The target is the anti-sigma F factor antagonist from Eubacteriales.

Target sequence: MKIECKKINRTLLVKLYGEIDHHYTEDIRDKIDREFNKQGCNNIILDFEDVGFMDSSGIGMIIGRYKIAQEKGGKACAFGLKDNAKRIFDMSGLNKLIACFQTKEEAINSI

Starting nanobody, numbered sequentially along the chain: QVQLVESGGGLVQPGRSLRLSCAASGYTLSYALMAWYRQAPGKQRELVASINIVGETEYADSVKGRFTISRDNGKNTVYLQMNSLKPEDTAVYYCNVVLDDYWGQGTQVTVSS

Structure prediction before any mutation:
Amino acid sequence: MKIECKKINRTLLVKLYGEIDHHYTEDIRDKIDREFNKQGCNNIILDFEDVGFMDSSGIGMIIGRYKIAQEKGGKACAFGLKDNAKRIFDMSGLNKLIACFQTKEEAINSI
Amino acid sequence: QVQLVESGGGLVQPGRSLRLSCAASGYTLSYALMAWYRQAPGKQRELVASINIVGETEYADSVKGRFTISRDNGKNTVYLQMNSLKPEDTAVYYCNVVLDDYWGQGTQVTVSS
Repeated sequence: MKIECKKINRTLLVKLYGEIDHHYTEDIRDKIDREFNKQGCNNIILDFEDVGFMDSSGIGMIIGRYKIAQEKGGKACAFGLKDNAKRIFDMSGLNKLIACFQTKEEAINSI
Repeated sequence: QVQLVESGGGLVQPGRSLRLSCAASGYTLSYALMAWYRQAPGKQRELVASINIVGETEYADSVKGRFTISRDNGKNTVYLQMNSLKPEDTAVYYCNVVLDDYWGQGTQVTVSS
């Protein structure tokens, strides 16, 4: 499982890959939280372009990052959801909590 | 580690009600897409109801208007209220964490005169 973090102003851009499930969510959570605090960010953008699946632990990890951004007075959003990952995101109800965009540029402009 | 335990099944007359419970341990249901399935003898397991993280629900056509799924995150429990029960509702009912593929052992519901 590969995860990449990049700072854009006060926003942490997080690219996720593959399947976000119970095997990886603890490591993903720890890395995001470390980078978020280390970089002094208050916003999070999640890049799902290369994500094909997520389970309930992945959903919980995402909700947790949404809450951390809220606690800092910031926002969380997502982009690049497609196919099965978009279906899961919508069925789970995450789309009611976290705004989704088609492109990285749209997501960045929304913050 | 993860355990789902269904309860509340039994033998009832047509037209009566039952409330099924699914209690989880080793797992927090708050972030789960939860479902009830049922399997009658000789039939495939079928979806009965589901509830997502924001409380949106879906129902099989055969139970719509009679069954209600709900959750109590404080008790880490999902419920299925079954009203106006019919003989065709006779089945083993299973609680399921949809995306994680965790299943309970099931609880028998029998609707018979």

Every structure and every effect on binding described here is computed, not measured.

What happens to binding in the D100R candidate?

Prediction: It likely drops sharply. The binder's Asp100, in CDR3, hydrogen-bonds to both the side chain and the backbone of the target's Ser56, despite lying near the negatively charged Asp55. Arginine might seem a better neighbour for Asp55, yet the candidate has no reliable bound structure. Keeping a hydrogen-bond acceptor at Ser56 probably matters more than relieving the charge repulsion.

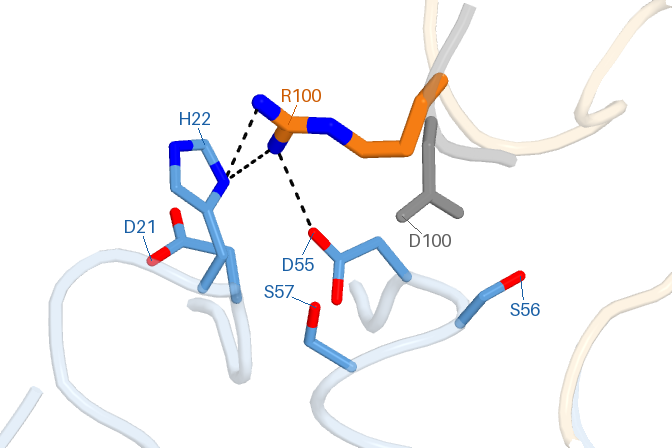
D100R near the target's Asp55, Ser56 and Ser57, with the old side chain gray, the new one orange and target residues blue. Here and below, any dashes link polar atoms that lie close in one sampled model; the description keeps to bonds found in a majority of the models.

Might the Y31D candidate be expected to bind the target more poorly?

Prediction: Yes, much poorer binding is expected. Tyr31 in CDR1 lies against the target's helix at Gly60 and Ile63. Aspartate retains only the Ile63 contact, and the binder's Leu99 also loses touch with the target's Asp55. A small, charged group seems a poor cover for this nonpolar surface.

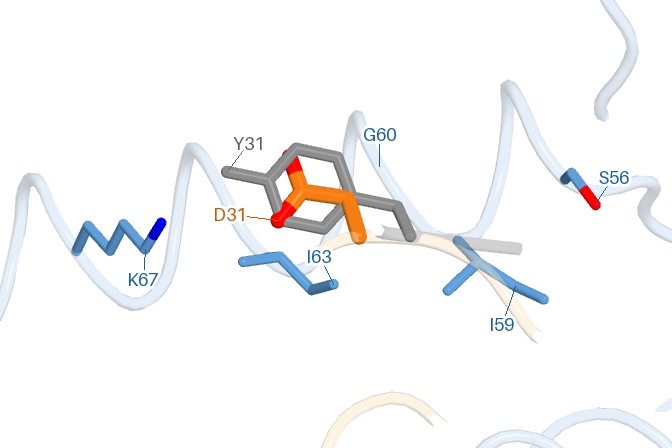
Y31D beside the target's Ile59, Gly60 and Ile63.

I'm deciding whether to order the L33V candidate. Does it bind better or worse than the working design?

Prediction: Better; modelled binding improves. Leu33 in CDR1 rests on the target's Met91. The shorter valine meets Ser92 instead, while the binder's Leu99 picks up Met91, so trimming this side chain may let the two loops share the surface more comfortably. L33V joins the working design.

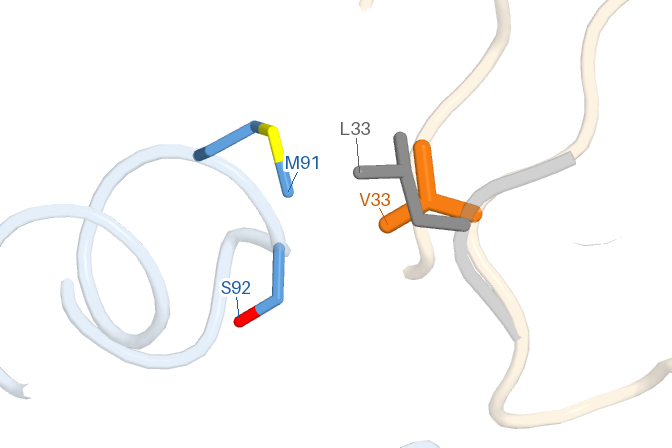
L33V next to the target's Met91 and Ser92.

Is V54Y deleterious to binding of the target?

Prediction: Yes, it is expected to be severely deleterious. Val54 in CDR2 nestles against the target's Gly93, Lys96 and Leu97. With tyrosine there, no dependable complex emerges, plausibly because the ring is too bulky for a spot that suits a compact aliphatic group.

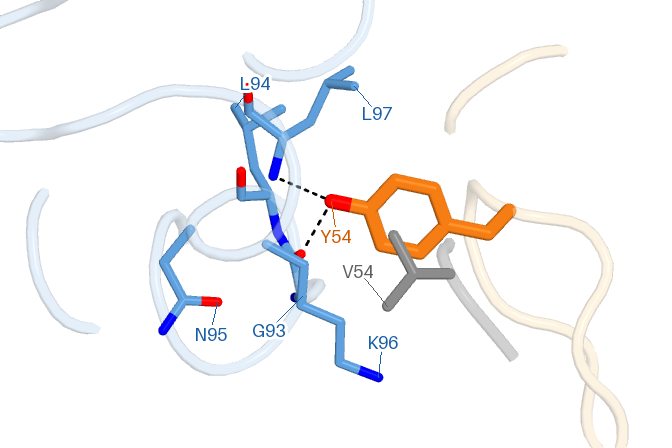
V54Y by the target's Gly93, Lys96 and Leu97.

Does E56D improve binding, or is it a liability?

Prediction: Neither; it is predicted to be neutral. The binder's Glu56, in CDR2, forms a salt bridge with the target's Lys96, and the shorter aspartate forms it too. The flexible lysine can presumably reach either acid. The working design keeps Glu56.

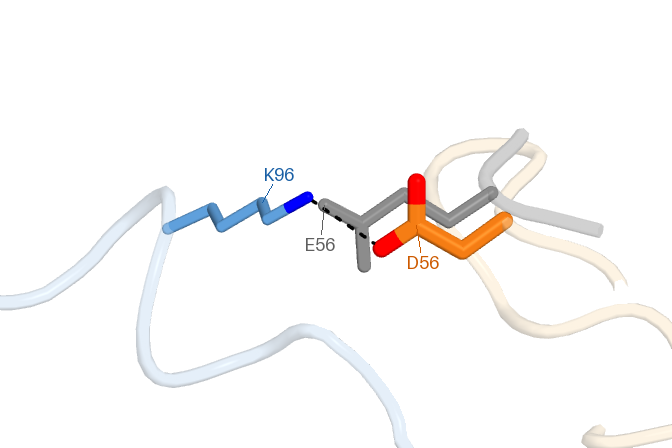
E56D opposite the target's Lys96.

Tell me plainly whether D100H helps or harms binding.

Prediction: It should harm binding badly. Replacing the binder's Asp100 removes the carboxylate that engages the target's Ser56, and the candidate finds no convincing position on the target. Histidine can form hydrogen bonds, but its largely uncharged ring apparently cannot reproduce those of the acid.

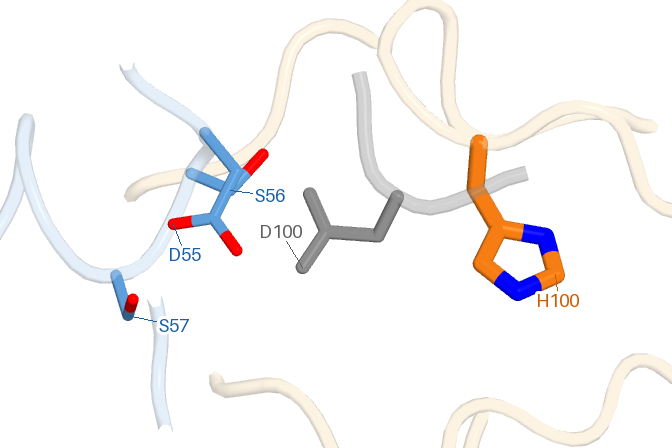
D100H near the target's Asp55, Ser56 and Ser57.

What happens to binding in the V33E candidate?

Prediction: It likely falls steeply. The binder's Val33 sits against the target's Ser92, next to the nonpolar Met91. Glutamate leaves the binding arrangement uncertain. A likely reason is that it brings a longer, charged side chain into a snug site with no partner for the charge.

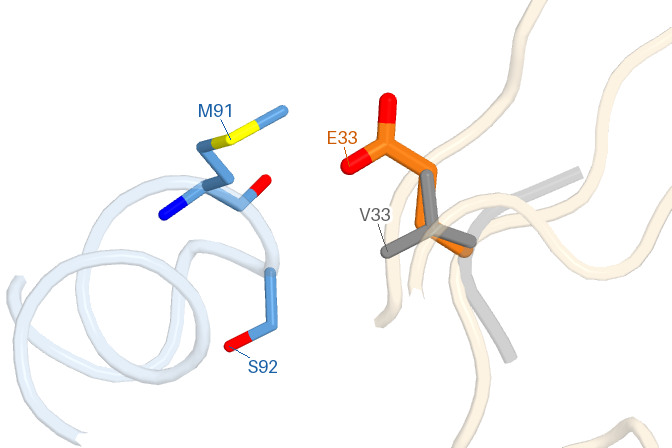
V33E next to the target's Met91 and Ser92.

Might the D100Y candidate be expected to bind more poorly?

Prediction: Yes, far poorer binding is expected. Tyrosine puts a large ring where the binder's Asp100 touches the target's Asp55 and hydrogen-bonds to Ser56, and no trustworthy complex results. As with arginine and histidine, the missing carboxylate is a plausible cause, though bulk could also contribute.

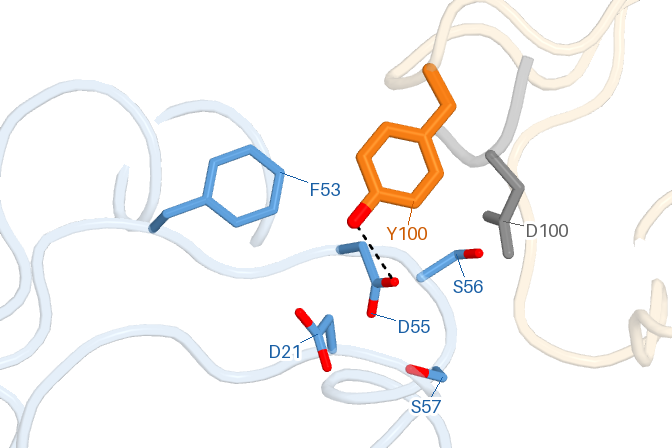
D100Y near the target's Phe53, Asp55 and Ser56.

Would the A32N/I53R candidate bind better or worse than the working design?

Prediction: Much worse; modelled binding drops heavily. Ala32 in CDR1 only grazes the target's Ser56, whereas Ile53 in CDR2 fits among Ile59, Ser92, Gly93 and Leu94 and makes a backbone-to-backbone hydrogen bond with Ser92. The candidate cannot be placed with confidence. Arginine in that largely nonpolar hollow is a natural suspect, but neither mutation is tested alone.

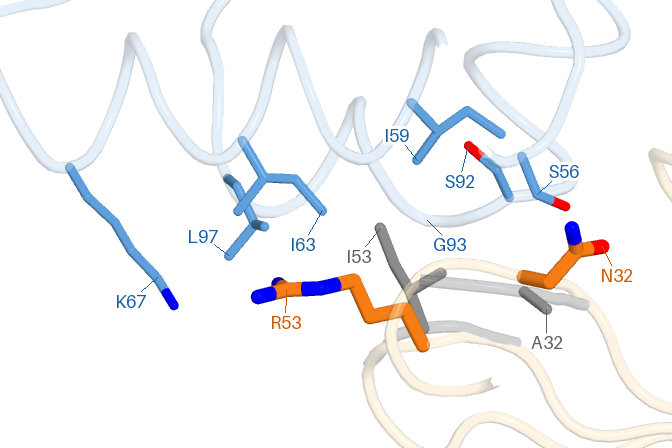
A32N/I53R laid onto the earlier design's pose, with the target's Ser56, Ile59, Ser92 and Gly93.

Is I53V/L99I deleterious to binding?

Prediction: Yes, strongly so in the computed complex. At binder position 53, valine keeps the target's Ser92 and its backbone hydrogen bond and touches Ile63, but gives up Ile59, Gly93 and Leu94. In CDR3, Ile99 keeps Asp55 and Ile88 but lacks leucine's contact with Met91. The binder's Asn52 also loses its hydrogen bond to Met91, and Asp100 stops resting on Asp55. The interface seems to loosen broadly, and this candidate cannot separate the two causes.

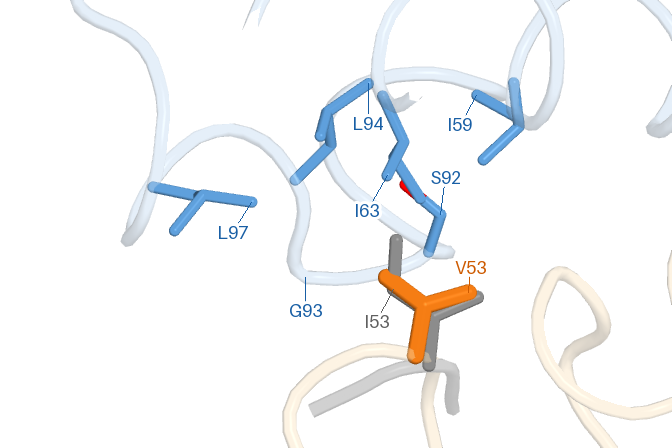
The I53V mutation among the target's Ile59, Ile63, Ser92 and Leu94.

Does Y27D improve binding, or is it a liability?

Prediction: It is predicted to improve binding. Tyr27 in CDR1 hydrogen-bonds to the target's Ser56, while aspartate makes no lasting contact with the target. The contacts do not explain the gain, though they suggest that this hydrogen bond is dispensable. Y27D is carried forward alongside L33V.

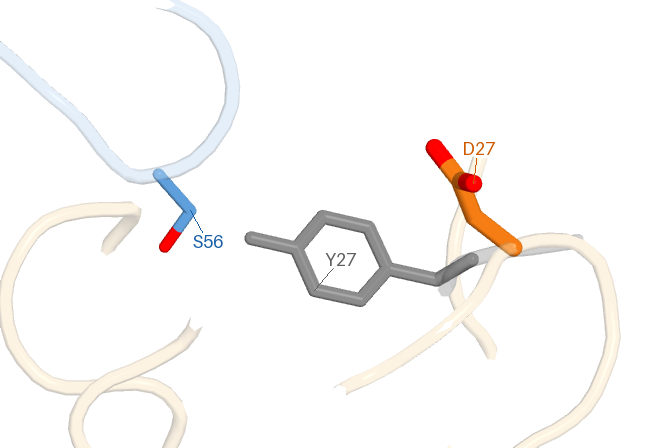
Y27D near the target's Ser56.

Put plainly, does N52S/V97M help or harm binding?

Prediction: Neither, really; binding should be similar. Asn52 in CDR2 hydrogen-bonds to the backbone of the target's Met91 and leans on Ser92, whereas serine merely brushes these residues and Gly93. Position 97 in CDR3 hardly reaches the target's Ser56 as either valine or methionine. The asparagine's hydrogen bond appears nonessential, unless methionine somehow compensates. Neither mutation is kept.

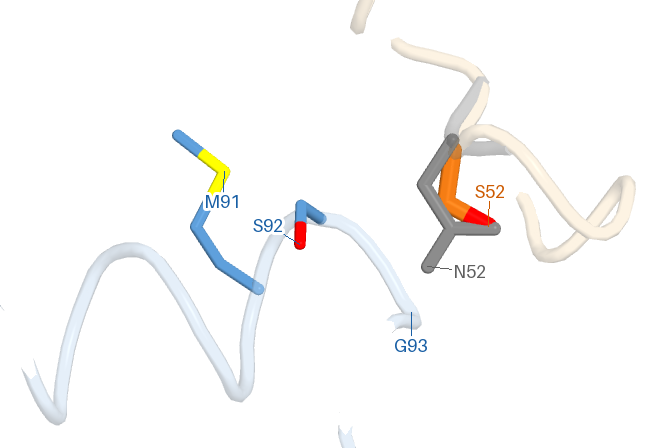
The N52S mutation beside the target's Met91, Ser92 and Gly93.

What happens to binding in the V54I candidate?

Prediction: It likely stays put. Like the binder's Val54, isoleucine contacts the target's Gly93, Lys96 and Leu97, although the binder's Glu56 no longer lies snugly against Lys96. The site seems to have room for one more carbon, if not for a tyrosine ring. Val54 stays.

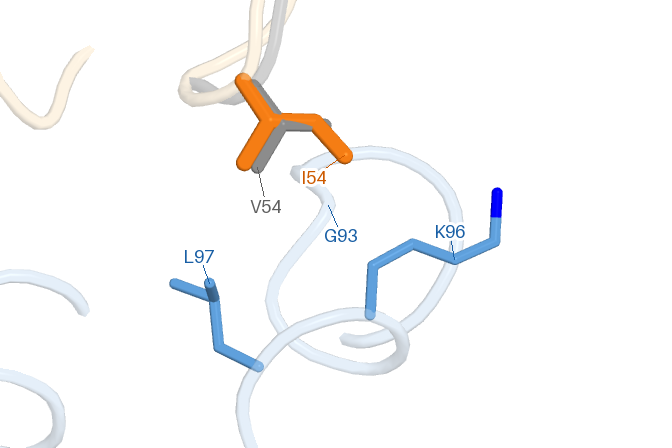
V54I by the target's Gly93, Lys96 and Leu97.

Might Y31D be expected to weaken binding now that the working design carries Y27D/L33V?

Prediction: Yes, poorer binding is expected again, though the drop is smaller. This time the binder's Asp31 keeps both of tyrosine's partners, the target's Gly60 and Ile63, and the binder's Val98 gains a contact with Met91. Lost contacts therefore cannot explain the result. More likely, an acid covers this nonpolar patch less well than an aromatic ring.

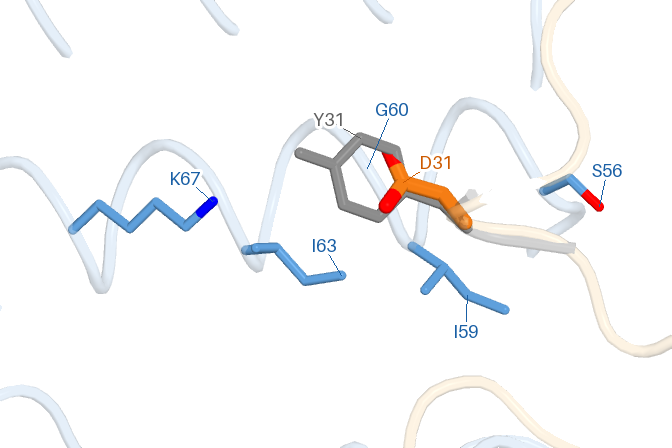
Y31D in the Y27D/L33V background, beside the target's Ile59, Gly60 and Ile63.

I'm considering ordering L99I on its own. Does it bind better or worse than the working design?

Prediction: Neither; modelled binding is about the same. Isoleucine preserves the contacts of the binder's Leu99 with the target's Asp55, Ile88 and Met91, and adds Phe53 without evident benefit. Leu99 remains for this step. The tolerance points to I53V as the main problem in I53V/L99I, although the background has since changed.

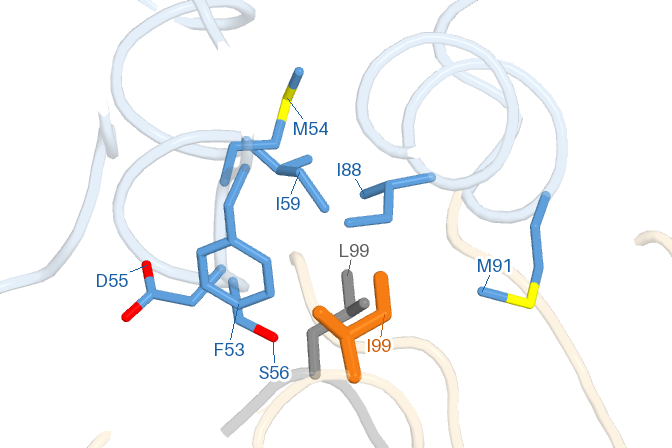
L99I among the target's Phe53, Asp55, Ile88 and Met91.

Is V33I deleterious to binding?

Prediction: No, it should be neutral. The binder's Val33 touches the target's Ser92, and isoleucine reaches Met91 as well. In exchange, the binder's Leu99 loses Met91, and Glu56 loses its close packing with Lys96. Valine and isoleucine both branch near the backbone, a shape that may suit this site better than leucine's. Val33 is retained.

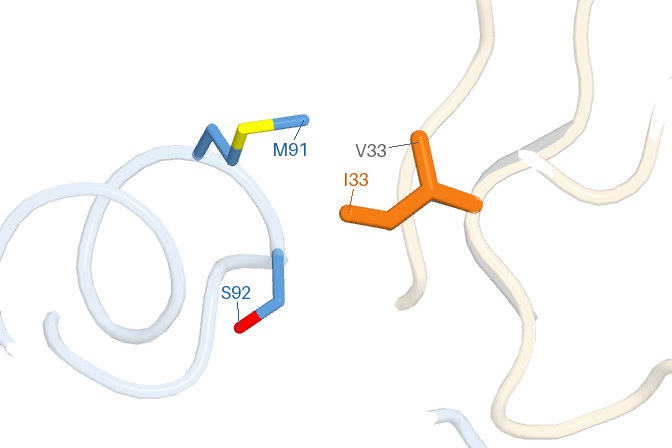
V33I next to the target's Met91 and Ser92.

Does L99I/D100E improve binding, or is it a liability?

Prediction: It is expected to improve binding. The binder's Ile99 again adds the target's Phe53 to its contacts, and Val98 gains Met91. Glu100 keeps both hydrogen bonds to the target's Ser56 and stays close to Asp55, though it no longer packs against Ser56. Since L99I alone is neutral, the gain probably comes from D100E or from the pairing. The longer acid may reach Ser56 while letting CDR3 settle better. Both mutations enter the working design.

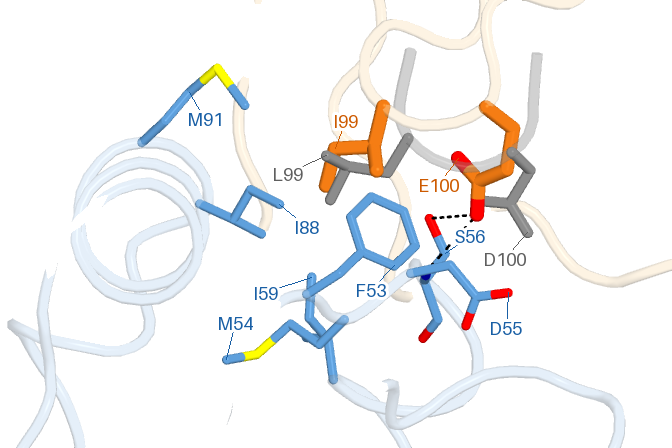
L99I/D100E with the target's Phe53, Asp55, Ser56, Ile88 and Met91.

Tell me plainly whether E100T helps or harms binding.

Prediction: It should harm binding greatly. Threonine removes the like-charge pairing between the binder's Glu100 and the target's Asp55, but its short, neutral side chain seems unable to take over the hydrogen bonds to Ser56, and no credible bound structure is found. Because even this small residue fares poorly, losing the carboxylate explains the results at position 100 better than bulk does. Glu100 stays.

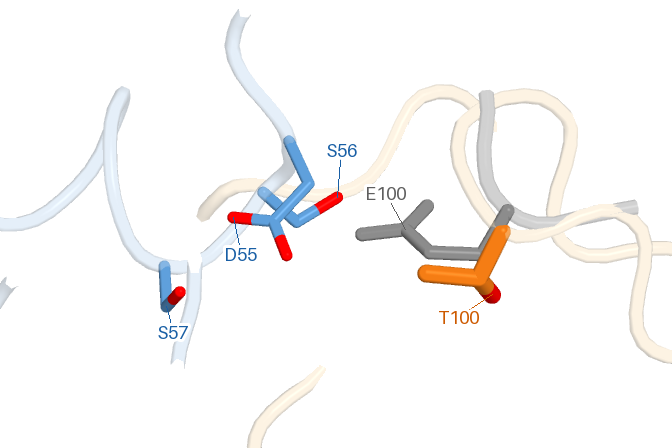
E100T laid onto the earlier design's pose, near the target's Asp55, Ser56 and Ser57.

The best design overall is Y27D/L33V/L99I/D100E. It has a confidently modelled interface and is predicted to bind far better than the starting nanobody.

Final sequence: QVQLVESGGGLVQPGRSLRLSCAASGDTLSYAVMAWYRQAPGKQRELVASINIVGETEYADSVKGRFTISRDNGKNTVYLQMNSLKPEDTAVYYCNVVIEDYWGQGTQVTVSS

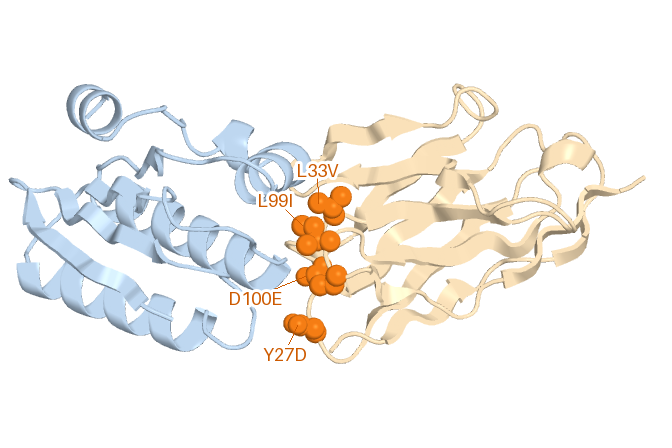
The whole final complex, with the target pale blue, the binder pale orange and the side chains that differ from the start as orange spheres.

What, then, does this target want from a binder?

The predictions favor an acid at binder position 100 that hydrogen-bonds to the target's Ser56, even with Asp55 close by. Glutamate paired with Ile99 does best, while arginine, histidine, tyrosine and threonine all fare very poorly.

Around that anchor, they favor well-fitted, largely nonpolar side chains. The binder's Tyr31 covers the target's Ile59, Gly60 and Ile63. Valine or isoleucine at position 33 meets Met91 and Ser92, and leucine or isoleucine at 99 lies on Ile88 and Met91. Ile53 fills the hollow by Ile59 and Leu94 while its backbone bonds to Ser92, and valine or isoleucine at 54 rests on Gly93, Lys96 and Leu97. The edges are more forgiving: either acid at binder position 56 pairs with the target's Lys96, Asn52 appears replaceable, and aspartate is preferred to tyrosine at 27 for reasons the contacts leave open.

The predictions argue against losing the acid at 100, adding one at 31 or 33, or placing a large ring at 54. Shortening or charging Ile53 also looks risky, though that evidence comes only from paired mutations.